User: What is the target?

Model: It is a DUF86 domain-containing protein from Cyanobacteriota, possibly just one domain of it.

User: These are the sequences.

Target: MSGDKDLIYLHHILECIEVVEGYTAKGKDDFFNNTLVQDGVLRRLQIMAESTQRLSDRLKAQAPNVDWRALSGFRNILVHDYLGGISLSRVWDAVENNLPILKQEVQLMLNDFGKGEV

Starting minibinder, 67 residues: SMFEALAAFFALILAPDEELRRELKRAFREARGGDPRAIRNFLSVLQRAQEDFAEKGEELEEEDRRQ

A model of the two together, with the target as the first chain:
Amino acid sequence: MSGDKDLIYLHHILECIEVVEGYTAKGKDDFFNNTLVQDGVLRRLQIMAESTQRLSDRLKAQAPNVDWRALSGFRNILVHDYLGGISLSRVWDAVENNLPILKQEVQLMLNDFGKGEV
Amino acid sequence: SMFEALAAFFALILAPDEELRRELKRAFREARGGDPRAIRNFLSVLQRAQEDFAEKGEELEEEDRRQ
Repeated sequence: MSGDKDLIYLHHILECIEVVEGYTAKGKDDFFNNTLVQDGVLRRLQIMAESTQRLSDRLKAQAPNVDWRALSGFRNILVHDYLGGISLSRVWDAVENNLPILKQEVQLMLNDFGKGEV
Repeated sequence: SMFEALAAFFALILAPDEELRRELKRAFREARGGDPRAIRNFLSVLQRAQEDFAEKGEELEEEDRRQ
């Protein structure tokens, strides 16, 4: 009861990253001037957080340095403070500088699932 | 690992303490090369950031449940 659902949620995470990359491909000025792009990025971040929470306990146990209550807290903050002002400048900075690293890590984990020649 | 990268990515957006956020941003960048000292420092900073989020998230969840 583990690998198949984890693969679904990992693919959801990768898809969200790729969608965010597409939304932000026109650059910083478009992101800050296009509320549709802003809303789409924030929605995809919410989906990423939910997909991460739904990963199996077996997979989560492989990351003892991650406080999974903190990730649940992140999702709760997004829901409660969504209209209260998530910083768009922080969002852009994370997308520009940190999302590529995250994408690489997700791809590496998906590749390990694929080593079973599936 | 992906999980530490996920946690750091979200913390960089939502950290309430700007000084801790900047420290985490630098630590995350320096750890990408795989240096064991840089990774250990990154994990230490990440742990501090996670404690702030865990407390806030539990408070909000408890308020919702008391309804």

Where is the site?

Model: It is a mostly helical surface, with nonpolar target residues such as Leu45, Met48, Phe74, Ile77 and Leu102 alongside charged ones such as Arg69, Arg90 and Asp93. The binder meets it with three helices. All structures and outcomes here come from computation, and no binding has been measured.

User: Is the candidate with L14V and A54V a gain, a loss or neutral for binding?

Model: Neutral, by prediction. In helix 1, the shorter Val14 keeps the target's Phe74 and Ile77 but no longer reaches Leu78. In helix 3, binder Val54 adds target Ala70 to its contact with Arg69. The effects may offset each other, and the starting design stays.

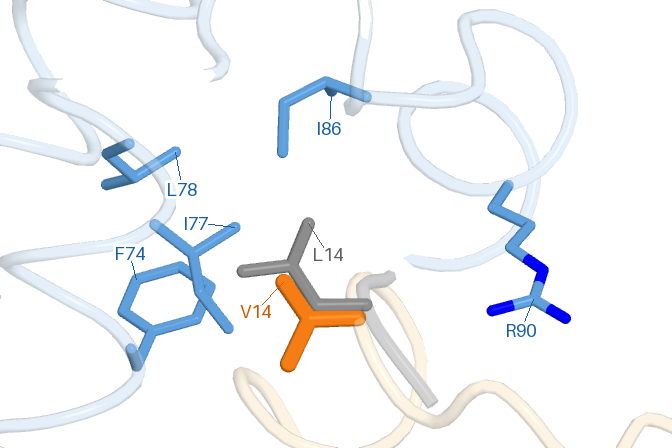
L14V beside target Phe74, Ile77 and Leu78, with the old side chain gray, the new one orange and target residues blue. Each close-up shows one of several predicted models, with close polar atoms joined by dashes; the text counts only contacts that most of the models share.

User: Do L6W and F10K loosen the binder's hold?

Model: Yes, the predicted hold is far weaker, and the binder cannot be placed reliably. In helix 1, Leu6 originally meets target Thr52 and Leu102, while Phe10 meets Met48, Ala49 and Phe74. Crowding by tryptophan or burial of lysine's charge could be responsible.

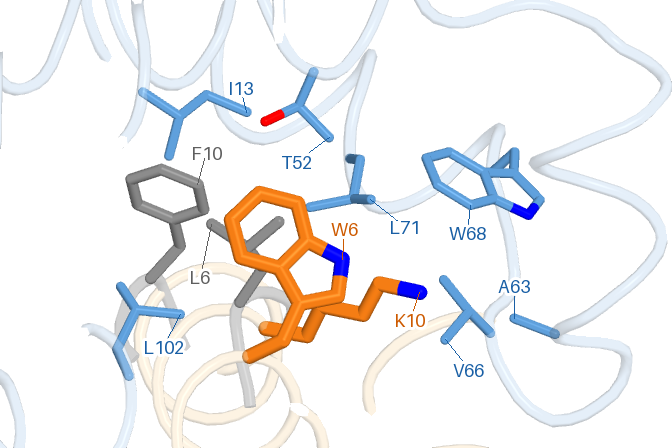
L6W and F10K laid onto the earlier design's pose, near target Thr52, Trp68, Leu71 and Leu102.

User: Is L60F an upgrade?

Model: More of a sidegrade, as modelled. This helix 3 position keeps the target's Ile77 and His80 and trades Asn76 for Asp81. The partly polar patch seems to accept either side chain.

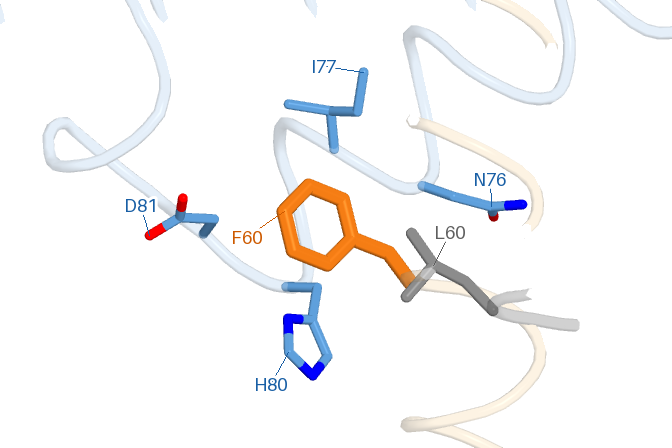
L60F with target Asn76, Ile77, His80 and Asp81.

User: How would you label A8L with F53I?

Model: A predicted gain, making this the best design so far. Binder Ala8 has no lasting contact, and Leu8 only grazes target Asn98. Binder position 53 moves from target Ala70 and Ile77 to Gly73 and Phe74. Isoleucine may fit better over the tiny glycine, though neither change is tested alone.

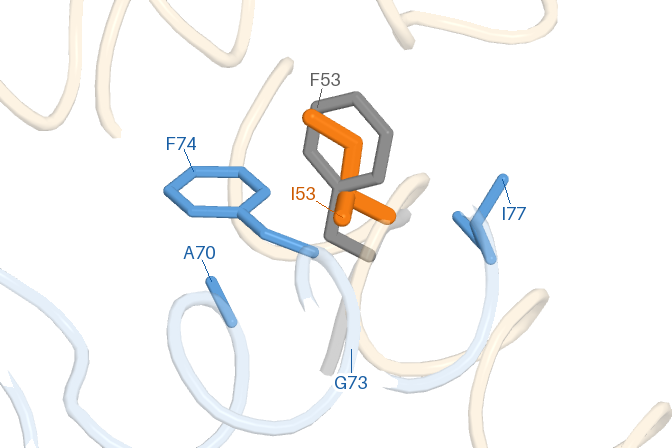
F53I with target Ala70, Gly73, Phe74 and Ile77.

User: Do I53F and D64T reduce the hold?

Model: Yes, the computed hold is reduced. The restored Phe53 leaves target Gly73 and Phe74 for Ala70 and Ile77. Further along helix 3, Thr64 loses the hydrogen bond that aspartate makes to target His80. This fits a preference for Ile53, but the lost bond could also explain it.

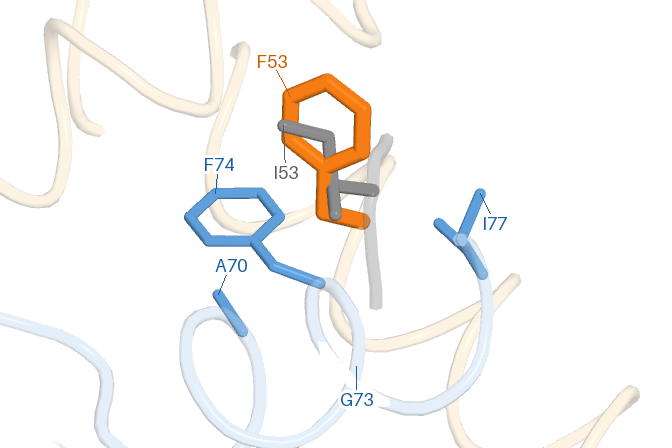
I53F with target Ala70, Gly73, Phe74 and Ile77.

User: Would L12K be an upgrade?

Model: No, a predicted downgrade. In helix 1, Leu12 rests against target Asn98. Lysine keeps that contact, hydrogen-bonds to it and forms a salt bridge with target Asp93. The contacts don't explain the loss, though polar bonds do not always repay the cost of shedding water.

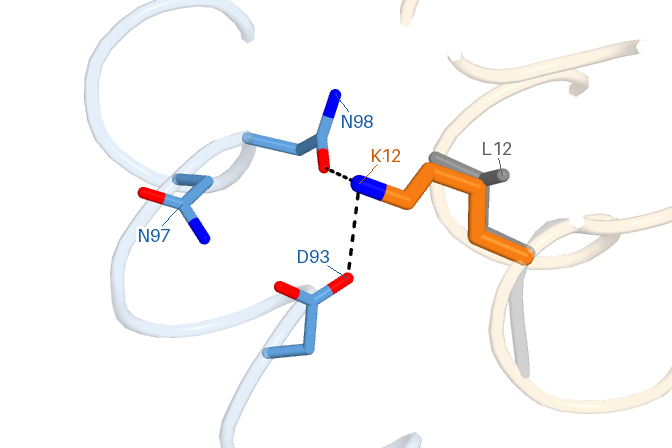
L12K with target Asp93, Asn97 and Asn98.

User: Gain, loss or neutral for F10Y with L12Y?

Model: Neutral in the prediction. Binder Tyr10 keeps most of phenylalanine's nonpolar neighbors and hydrogen-bonds to the target backbone at Leu45 and Ala49, which may compensate for burying its hydroxyl. Binder Tyr12 extends from target Asn98 to Asp93 and Ala94. Neither is kept.

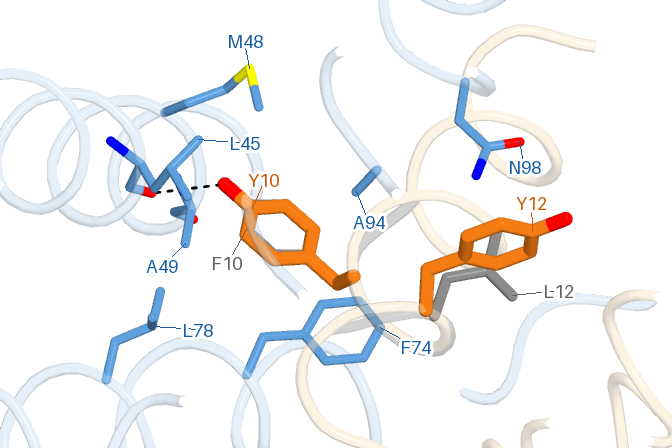
F10Y and L12Y with target Leu45, Met48, Ala49, Phe74, Ala94 and Asn98.

User: Is the hold weaker with K25H and I53W?

Model: Yes, it is predicted to be much weaker. In helix 2, His25 loses lysine's salt bridge to target Asp93. Binder Trp53 keeps target Phe74 and reaches Ala70 and Ile77, but leaves Gly73. The missing charge, the bulky ring or both may be at fault.

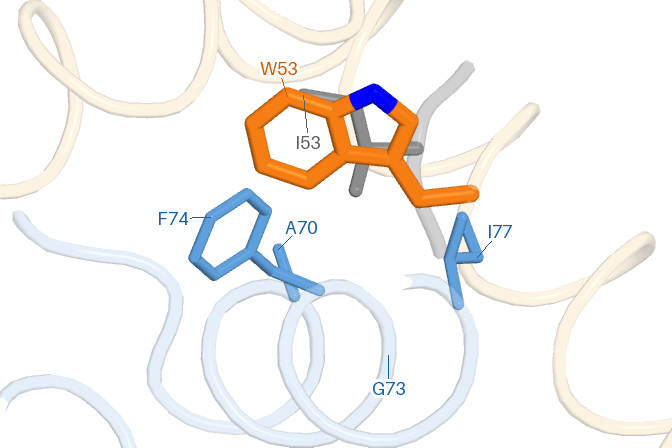
I53W with target Ala70, Gly73, Phe74 and Ile77.

User: Do K25R and K56Y make an upgrade?

Model: No, a modelled downgrade. Although still positive, binder Arg25 does not sustain the bridge to target Asp93, and binder Glu18 loses its bridge to target Arg90. In helix 3, Tyr56 keeps target Ile77 and adds a hydrogen bond to Asp81, apparently too little to compensate.

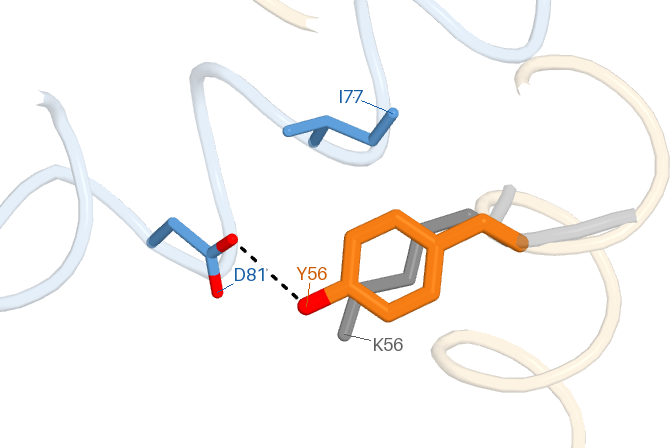
K56Y with target Ile77 and Asp81.

User: Which label fits F3E with F10V?

Model: A computed loss. In helix 1, Phe3 nestles among target Thr52, Leu55, Leu59, Ala63, Trp68 and Met109, while glutamate keeps only Ala63 and Trp68. Binder Val10 retains target Phe74 and finds Leu71, but gives up Leu45, Met48, Ala49 and Leu78. Both changes plausibly leave nonpolar space underfilled.

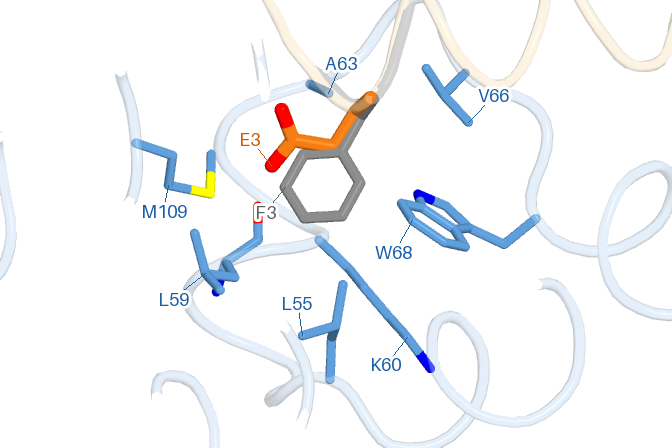
F3E with target Leu55, Leu59, Ala63, Trp68 and Met109.

User: Do F3V and R21Y weaken the hold?

Model: No, the predicted hold is about the same. Binder Val3 reaches just target Ala63, Val66 and Trp68. In helix 2, Tyr21 still lies against target Arg90 without arginine's like charge, and replaces the salt bridge to Asp93 with a hydrogen bond. Neither change is adopted.

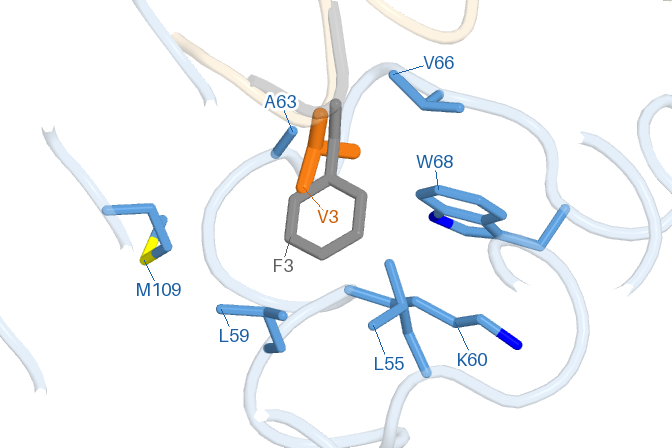
F3V with target Leu55, Leu59, Ala63, Val66 and Trp68.

User: Is L6Y an upgrade?

Model: A predicted sidegrade. Binder Tyr6 keeps target Thr52 and exchanges Leu102 for Leu71 and Phe74. A ring can apparently fit here, which casts more suspicion on Lys10 in the L6W and F10K candidate, although tryptophan is bigger still.

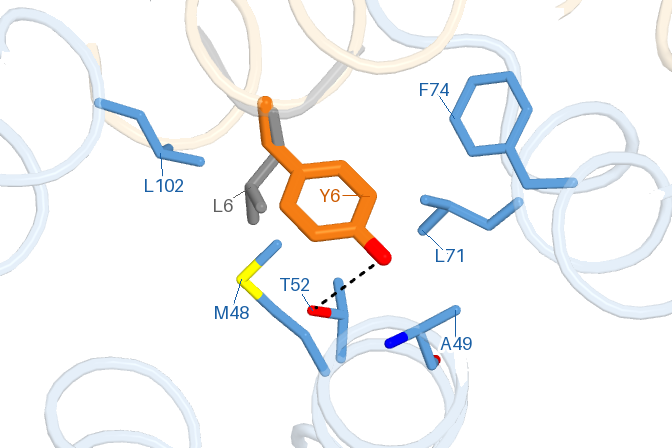
L6Y with target Thr52, Leu71, Phe74 and Leu102.

User: How would you label E18L with Q50M?

Model: Neutral, as computed. In helix 2, Leu18 gives up the salt bridge to target Arg90. In helix 3, Met50 loses glutamine's hydrogen bonds to the target backbone at Asn65 and Asp67, keeps Ala70 and gains Phe74. Nonpolar contact may make up for the lost bonds.

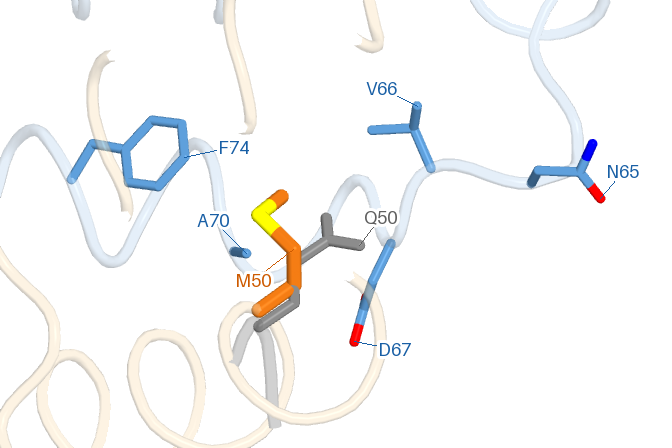
Q50M with target Asn65, Val66, Asp67, Ala70 and Phe74.

User: Does F3V alone reduce the hold?

Model: No, the modelled hold is essentially unaffected. Binder Val3 meets only target Ala63 and Val66, so phenylalanine's wider reach seems dispensable. That suggests the F3E and F10V loss reflects glutamate's charge or the smaller residue 10, more than the missing ring at 3.

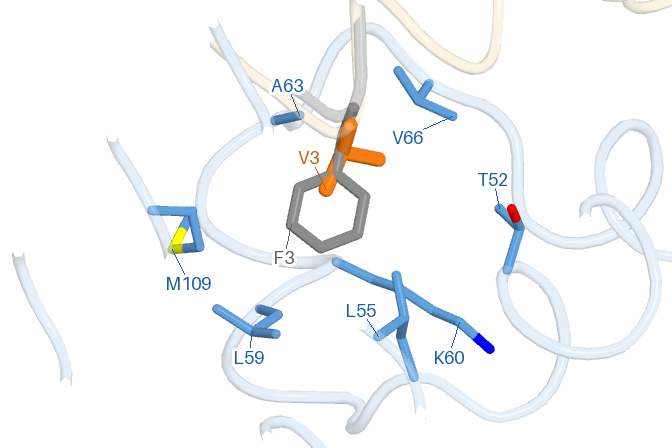
F3V with target Leu55, Leu59, Ala63, Val66 and Met109.

User: Are A15L and E63R an upgrade?

Model: Yes, a predicted upgrade, and now the best design so far. Leu15, in the loop after helix 1, keeps alanine's backbone hydrogen bond to target Arg90. Arg63 in helix 3 brushes target His80, where glutamate has no lasting contact. Elsewhere, binder Phe3 gains target Val66 and binder Ile53 gains Ile77, so the benefit may be indirect.

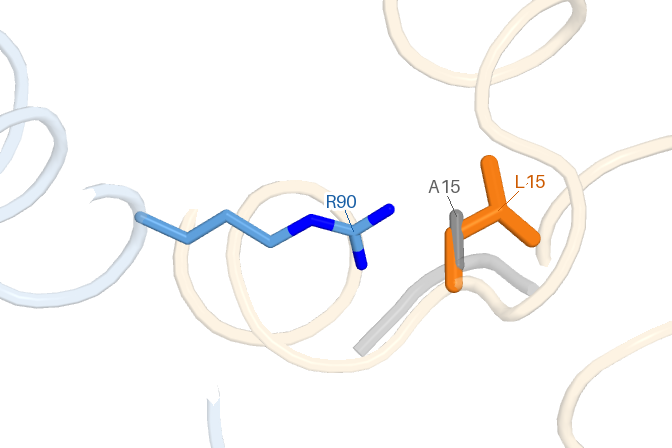
A15L with target Arg90.

User: Is E4P a gain, a loss or neutral?

Model: A predicted gain, and it becomes the best design so far. Binder Glu4 hydrogen-bonds to target Asn65, whereas proline only skims Val66. Meanwhile, binder Ser1 gains a backbone hydrogen bond to target Glu105. Proline is often comfortable in a helix's first turn and may steady the start of helix 1.

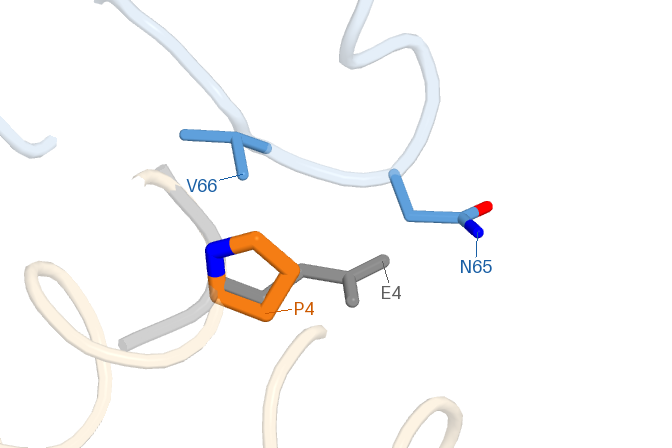
E4P with target Asn65 and Val66.

User: Does R21K loosen the hold?

Model: Yes, the predicted hold is reduced. Binder Lys21 remains beside the like-charged target Arg90 but loses the salt bridge to Asp93. It probably keeps the repulsion without the reward, whereas the tolerated Tyr21 is uncharged and still bonds to Asp93.

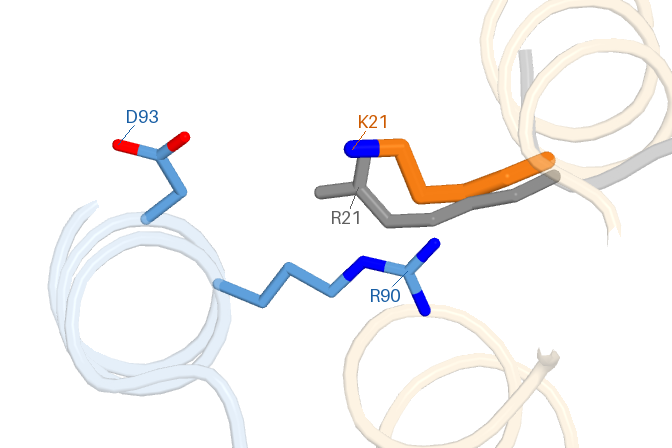
R21K with target Arg90 and Asp93.

User: Is E58K an upgrade?

Model: No, a computed downgrade. In helix 3, Glu58 forms a salt bridge with target Arg69. Lysine makes no lasting contact, likely because the charges now repel, and binder Gln50 also loses its hydrogen bond to the backbone of target Asn65.

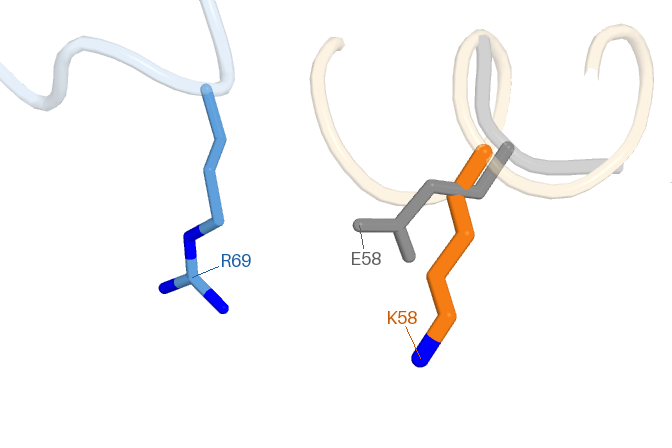
E58K with target Arg69.

User: Which design is best overall?

Model: The one carrying E4P, A8L, A15L, F53I and E63R. It is predicted to bind far better than the start, and its interface is modelled with confidence.

Final sequence: SMFPALALFFALILLPDEELRRELKRAFREARGGDPRAIRNFLSVLQRAQEDIAEKGEELEERDRRQ

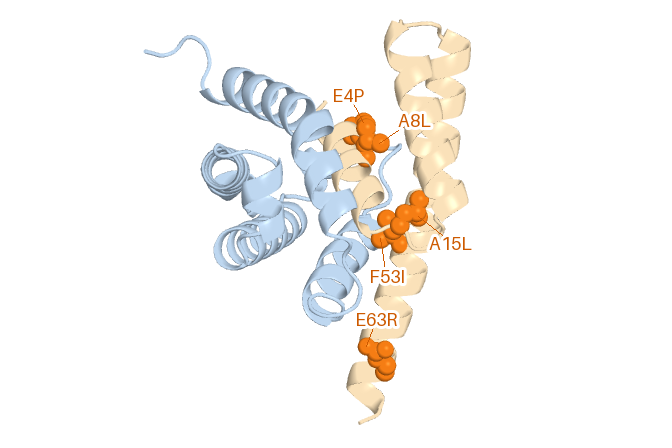
The final complex, with the target pale blue, the binder pale orange and side chains that differ from the start as orange spheres.

User: What does this target want from a binder?

Model: The predictions favor a nonpolar face on helix 1, with an aromatic residue at 10 against target Met48 and Phe74. Position 3 accepts phenylalanine or valine, and 6 accepts leucine or tyrosine. Binder Met2, Phe9 and Ile13 also line this face but are untested. Proline is favored at 4, and isoleucine appears to suit 53, over target Gly73 and Phe74.

Around that core, the predictions favor binder Arg21 and Lys25 facing target Asp93, and binder Glu58 facing target Arg69. They argue against lysine at 12, 21 or 58. Less certainly, since the changes come in pairs, they discourage charge at 3 or 10, shrinking 10, large rings at 53 and replacing Lys25.